The starting design was an antibody Fv modelled against a Bacillota ribosomal protein of the L7Ae/L30e/S12e/Gadd45 family.

Starting design: VH: QVQLQESGPGLVKPSETLSLTCTVSGFPVSLGIWHWVRQAPGKGLEWLGVIYPTGRTLYNTPFTSRLTISVDTSKNQFSLKLSSVTAADTAVYYCARGANGPLSHWGQGTLVTVSS VL: EIVLTQSPDFQSVTPKEKVTITCRASQSDVLSIHWYQQKPDQSPKLLIKHEDELVSGIPSRFSGSGSGTDFTLTINSLEAEDAATYYCQQDKNGTVTFGQGTKLEIK

Target sequence: MSLSKLKKASQTAIGVNESLKAVEEGAAKMVFIAQDADDHIVEPLKQKCNELQLDIKYVTTMKELGQAAGIEVNATSACIID

Structure prediction before any mutation:
Amino acid sequence: MSLSKLKKASQTAIGVNESLKAVEEGAAKMVFIAQDADDHIVEPLKQKCNELQLDIKYVTTMKELGQAAGIEVNATSACIID
Amino acid sequence: QVQLQESGPGLVKPSETLSLTCTVSGFPVSLGIWHWVRQAPGKGLEWLGVIYPTGRTLYNTPFTSRLTISVDTSKNQFSLKLSSVTAADTAVYYCARGANGPLSHWGQGTLVTVSS
Amino acid sequence: EIVLTQSPDFQSVTPKEKVTITCRASQSDVLSIHWYQQKPDQSPKLLIKHEDELVSGIPSRFSGSGSGTDFTLTINSLEAEDAATYYCQQDKNGTVTFGQGTKLEIK
């Protein structure tokens, strides 16, 4: 599981709401979800990706995902828009 | 089990409009990202364009003035119109489903010949 | 505009040999490279997505690698059924470009 593309991405959506919007618009190129995120928080994004048959890249922790996204806080999800 | 099938006339006269339809099974056309790709006989793959769930389209630069891609949700189809065709537009035309970048599902292709 | 240049255009190969096909991007900011196999009179089939992710159902003798401008598709032990034309694809900013193709024939 590689986060290098997220670290180098020029445009990203961070968090479930922004990620879900990008997915619904067809703008999401890669979708990441932290495995230690609260299931209630991430379930709408998982369901939308499954409905649209989009792959999800799972990341072990919200800390690791937040760091890869270049933010100082934990992230439940992110996606590359580029 | 998403399935795609192209349909339309196999012969089109020069200067007329090439019109093809892709019928989608097993997935709502309104939710997908849909591409058209063509392949002239003996040549490589050439991307034509894409339509997104929002209705936004992107067309390959040589086709921006001639190409229209649209969706018909009532028939679960999306379509290609290519105006002012010439012999150079003779090709096998494929519809395809995109997701996350790659084109994961393809129709079987339909040959369109542009000839007087 | 991103141009993908494949090498070689054509290769005649012996079964069981290792085959490497390259794809060079004209710009280093390509988001992803995907690989397709196309047999005569058939639609392209997705083999590898995002440089190195093998698609379900594709034999493990296929692998992909690369970053920046240089990407490769490898067939570790060529089978007769692998005779086909192979294409790389990029998708930066939603636009799609294919390489010109690499035709593999069995010697």

Residues were numbered sequentially along each chain, not by an antibody convention. The heavy CDR loops lay over two helix ends on the target, around E25 and G26 and around L52 to L54. The light chain covered target K29 and M30 on a strand, and formed salt bridges with target K5, D55 and K57. All structures were predicted, and every binding outcome was computed from them rather than measured.

The first design combined L to G at heavy position 31 with P to L at heavy position 53. L31 had rested against target L52, while P53 had grazed target E24, E25 and G26. The complex was predicted to bind less tightly than the start, which remained the current lead. No reliable pose emerged, and the two mutations could not be judged separately.

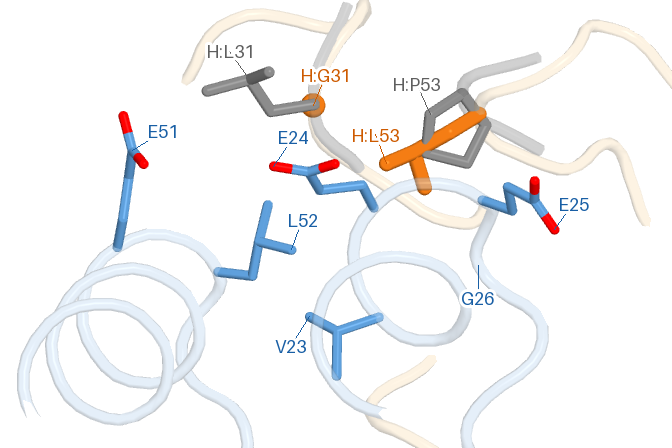
Heavy L to G at position 31 and P to L at position 53 near target E24 to G26 and L52, with old side chains gray, new ones orange and target residues blue. The close-ups each come from a single predicted structure, whose polar contacts are dashed; the discussion ignores those that don't recur across predictions.

Next came R to Y at heavy position 97, in CDR-H3, where arginine had hydrogen-bonded to the backbone of target L52. Under this mutation, the predicted interaction was essentially unaffected, and arginine stayed. Tyrosine made the same bond, suggesting that either donor could serve. Heavy A99 gained contact with target L54, while heavy F27 lost target Q53.

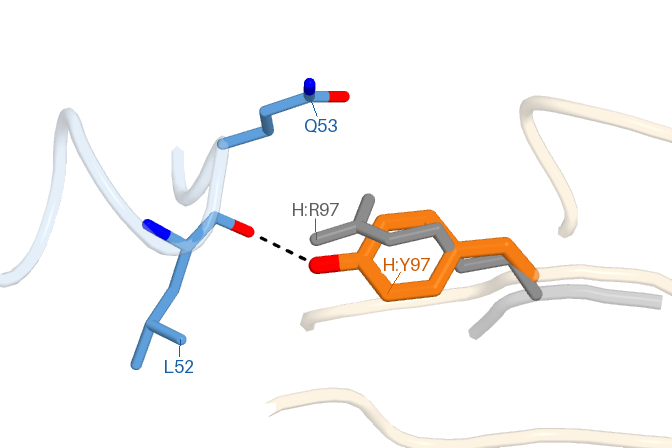
Heavy R to Y at position 97, with target L52 and Q53.

Another design paired L to V at heavy position 31 with S to R at light position 32. The leucine had touched target L52, and the serine had hydrogen-bonded to target K5. The computed effect on binding was strongly negative. The antibody could not be placed with confidence. Arginine may have repelled K5, although the shorter valine could also have contributed.

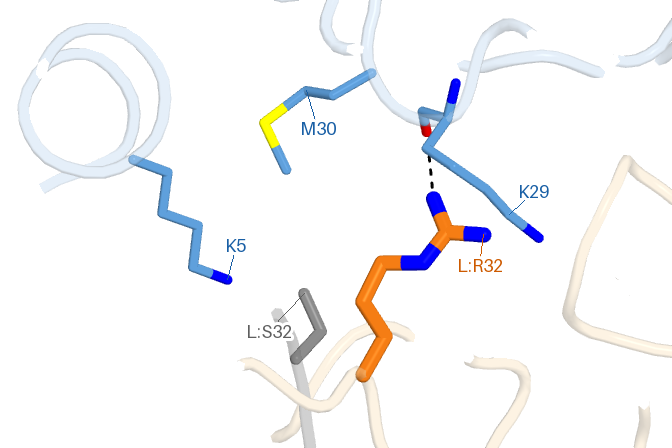
Light S to R at position 32, with target K5, K29 and M30.

In CDR-L3, N to L at light position 93 replaced a residue in marginal contact with target D82. As a result, predicted affinity was lost. The model gave no dependable contacts to explain this, though leucine may have been a poor match for a polar edge of the interface.

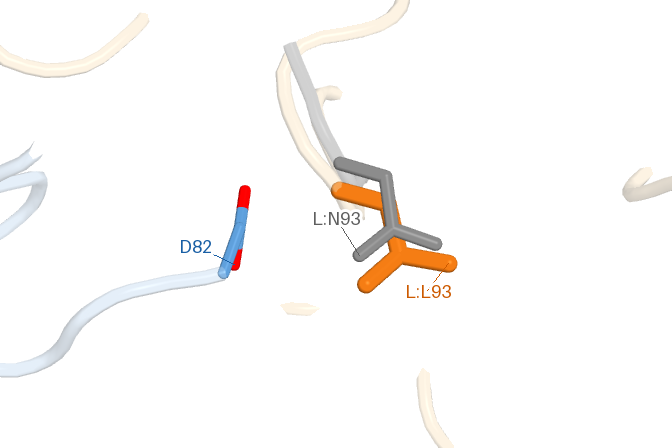
Light N to L at position 93, with target D82.

In CDR-L2, E to A at light position 51 changed the salt-bridge partner of target K5. This variant was predicted to be a much weaker binder than the current lead. Its pose was uncertain, but alanine had no charge to offer the lysine, which was the likely cost.

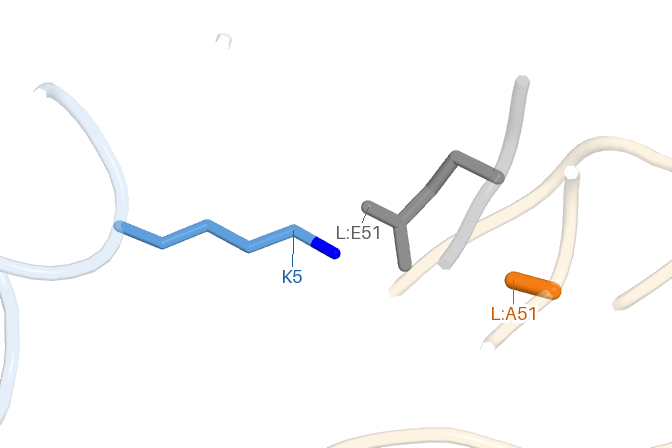
Light E to A at position 51, with target K5.

The same partner of target K5 was then mutated from E to D at light position 51. The complex was predicted to bind far more tightly, and this design became the current lead. Aspartate kept the salt bridge, so the contacts alone did not explain the gain. Being one methylene shorter, it may have held its carboxylate in a better position with less flexibility to give up.

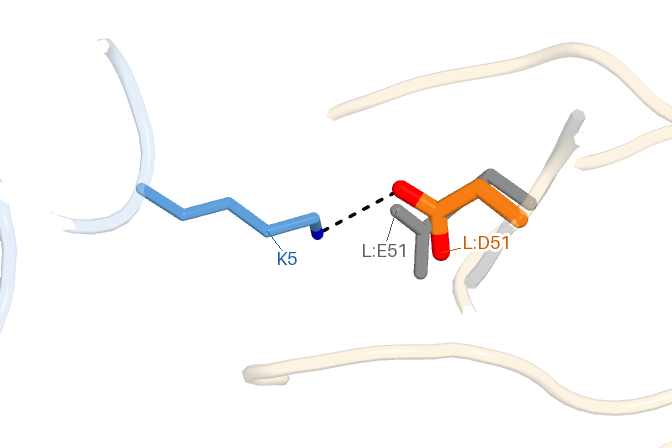
Light E to D at position 51, with target K5.

On that background came P to K at heavy position 53, in CDR-H2, where proline now lay against target E25 and G26. The modelled interaction was strongly disfavoured. Lysine hydrogen-bonded to the backbone of target V23 and E24, and heavy L31 reached target E51. However, heavy I33 and Y52 lost target G26, and heavy T54 lost target E25. The new bonds apparently could not repay the loss of close fit around the helix end.

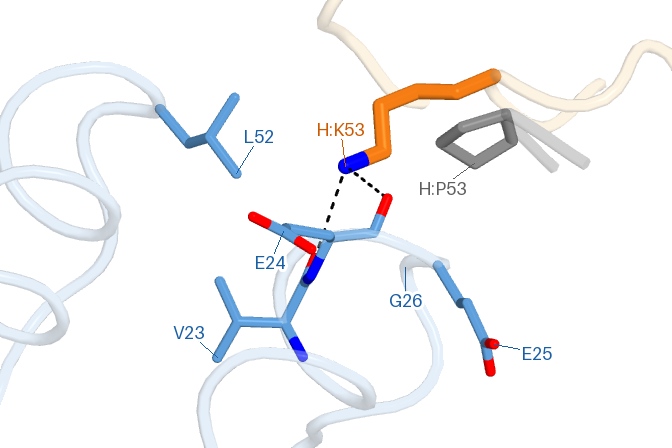
Heavy P to K at position 53, with target V23 to G26 and L52.

In CDR-H3, N to V at heavy position 100 altered a residue that leaned on target K29. The predicted effect on binding was strongly negative. No trustworthy pose was obtained. Valine's branch at the beta carbon, right beside the backbone, may have fitted this loop position badly.

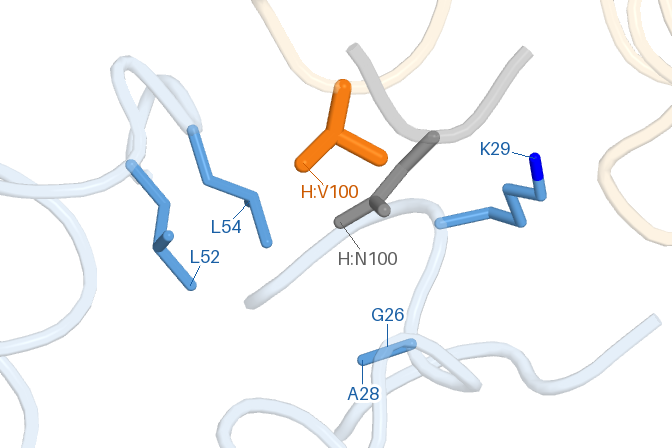
Heavy N to V at position 100, with target G26, A28, K29, L52 and L54.

The next mutation was K to H at light position 92, where lysine had only brushed target S10 and D82. As a result, much predicted affinity was lost. Histidine stayed in faint contact with target D82, and light D91 now sat close to that same acid. Removing the positive charge probably left the repulsion between the two carboxylates uncompensated.

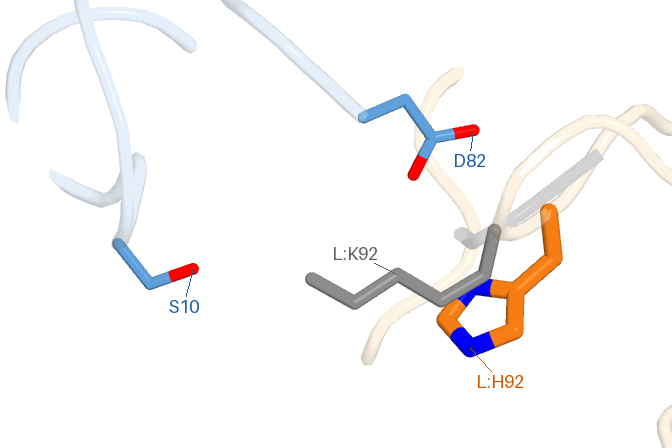
Light K to H at position 92, with target S10 and D82.

That lysine, at the fringe of target S10 and D82, was also mutated from K to R at light position 92. The variant was predicted to be about as effective a binder as the current lead, and lysine was retained. Arginine formed a salt bridge with target D82. Together with the histidine result, this suggested that a positive charge nearby mattered more than a direct bridge.

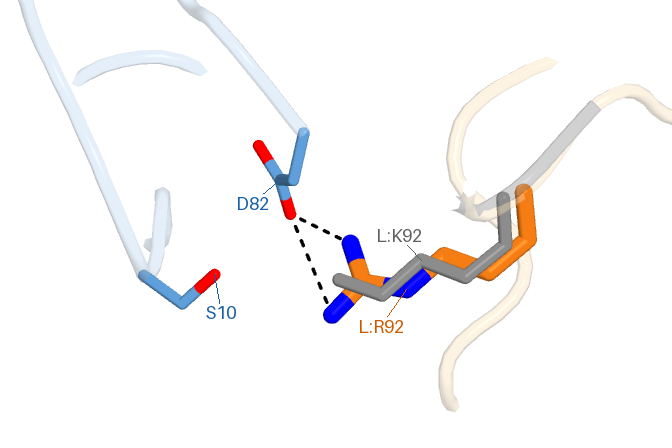
Light K to R at position 92, with target S10 and D82.

A further design carried D to Y at light position 51, replacing the aspartate paired with target K5. The complex was expected to bind far less tightly than the current lead. Its arrangement could not be modelled reliably. Like alanine, tyrosine lacked a negative charge, pointing to a need for an acid opposite this lysine.

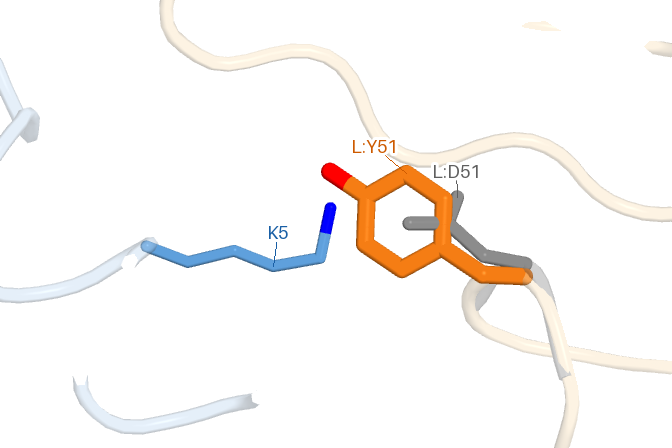
Light D to Y at position 51, laid onto the earlier design's pose, with target K5.

One residue along, D to M at light position 52 changed a side chain with no consistent target contact. Under this mutation, the predicted interaction was disfavoured. Methionine grazed target M1, and light K92 gained a salt bridge with target D82, neither of which explained the decline. The aspartate may have supported the loop's shape or added to the negative charge near target K5.

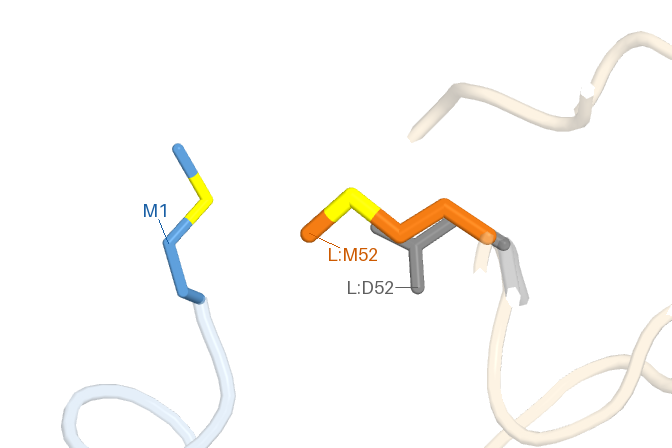
Light D to M at position 52, with target M1.

Two light mutations then came together, L to V at position 31 and N to D at position 93. L31 had made a backbone hydrogen bond to target K5 and nestled against target K29 and I80, while the backbone of N93 had bonded to target D82. The computed effect on binding was strongly negative. Both hydrogen bonds survived, but valine lost the packing, D93 put a like charge beside target D82, and heavy P53 slipped off target E25. Lost packing, repulsion or both could have been responsible.

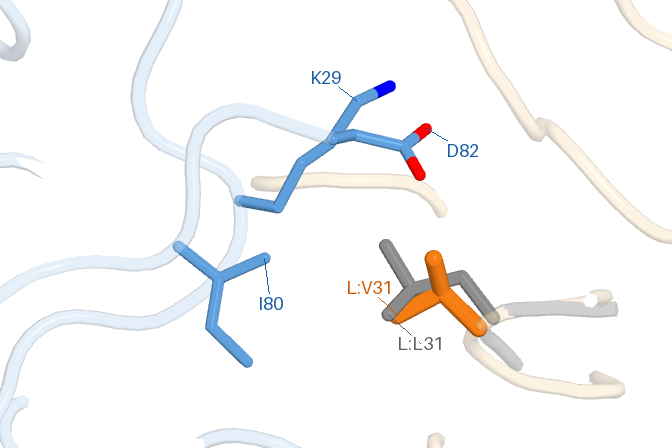
Light L to V at position 31, with target K29, I80 and D82.

In the heavy chain, R to Q at position 97 was combined with N to I at position 100. R97 had bonded to the backbone of target L52, and N100 had lain against target K29. Predicted affinity fell sharply as a result. The pose was unresolved. Isoleucine shared valine's beta branching and perhaps its poor fit, but losing the arginine may also have mattered.

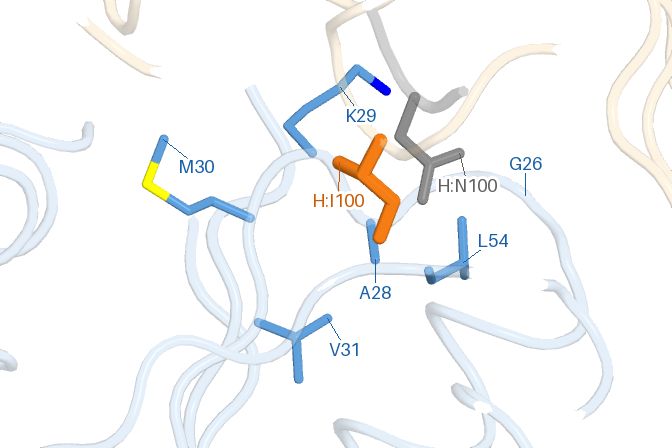
Heavy N to I at position 100, with target G26, A28 to V31 and L54.

In CDR-H1, I to V at heavy position 33 changed a side chain that sat against target G26. This variant was predicted to be a stronger binder and became the current lead. Valine kept the same contact, leaving the reason unclear. Having one carbon fewer may have let it settle more comfortably against the glycine's backbone.

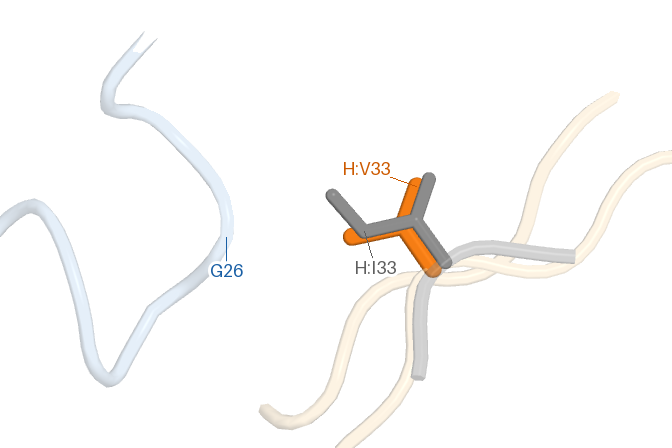
Heavy I to V at position 33, with target G26.

That lead received N to L at heavy position 100 and P to Y at heavy position 102. N100 had touched target K29 and hydrogen-bonded to the backbone of target A28 and K29, whereas P102 had made no lasting contact. The complex was predicted to bind more tightly, and both mutations were kept. Leucine fitted against target A28, K29, L54 and D55, and tyrosine just reached D55. Light L31 gained packing with target K5, light H50 bonded to the backbone of target K29, and light D91 pressed against K29, while light S32 lost its bond to K5. Broader packing from leucine, branched farther out than valine or isoleucine, may have outweighed the lost bonds, but neither mutation was tested alone.

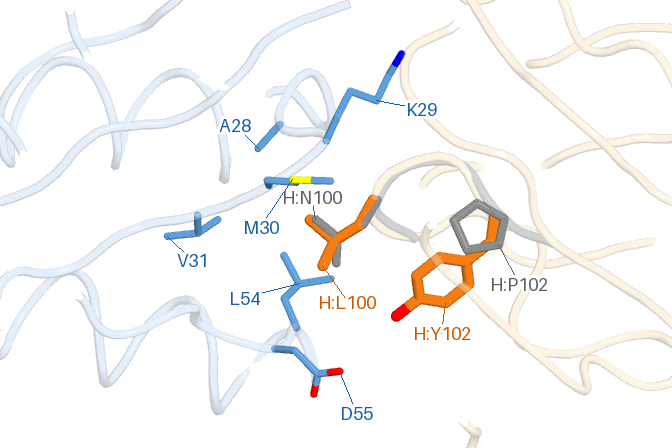
Heavy N to L at position 100 and P to Y at position 102, with target A28 to V31, L54 and D55.

This design ranked highest overall, with a confidently modelled interface and far better predicted binding than the start. It carried light D51 and heavy V33, L100 and Y102.

Final design: VH: QVQLQESGPGLVKPSETLSLTCTVSGFPVSLGVWHWVRQAPGKGLEWLGVIYPTGRTLYNTPFTSRLTISVDTSKNQFSLKLSSVTAADTAVYYCARGALGYLSHWGQGTLVTVSS VL: EIVLTQSPDFQSVTPKEKVTITCRASQSDVLSIHWYQQKPDQSPKLLIKHDDELVSGIPSRFSGSGSGTDFTLTINSLEAEDAATYYCQQDKNGTVTFGQGTKLEIK

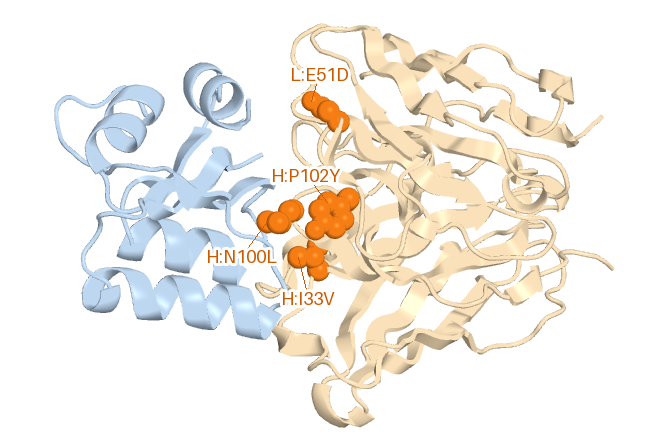
The whole final complex, with the target pale blue, the binder pale orange and side chains that differ from the start as orange spheres.

Overall, the predictions favoured matched charges around a closely packed centre. Target K5 called for an acid at light 51, with aspartate well ahead of glutamate, and target D82 was best met by lysine or arginine at light 92. Light K49 and E53 bridged to target D55 and K57 but were never varied. Around target K29, the preferred design had leucines at light 31 and heavy 100, the latter alongside heavy Y102. Target E25 and G26 suited a compact valine at heavy 33 with heavy Y52, P53 and T54, while target L52 took heavy F27 and L31 against it and a hydrogen-bond donor at heavy 97.

The predictions argued against neutral residues at light 51, histidine at light 92, beta branching at heavy 100, longer replacements for heavy P53, and hydrophobic substitutions at light 52 and 93. Like charges beside target K5 or D82 also looked unfavourable, though they were introduced only in paired mutations.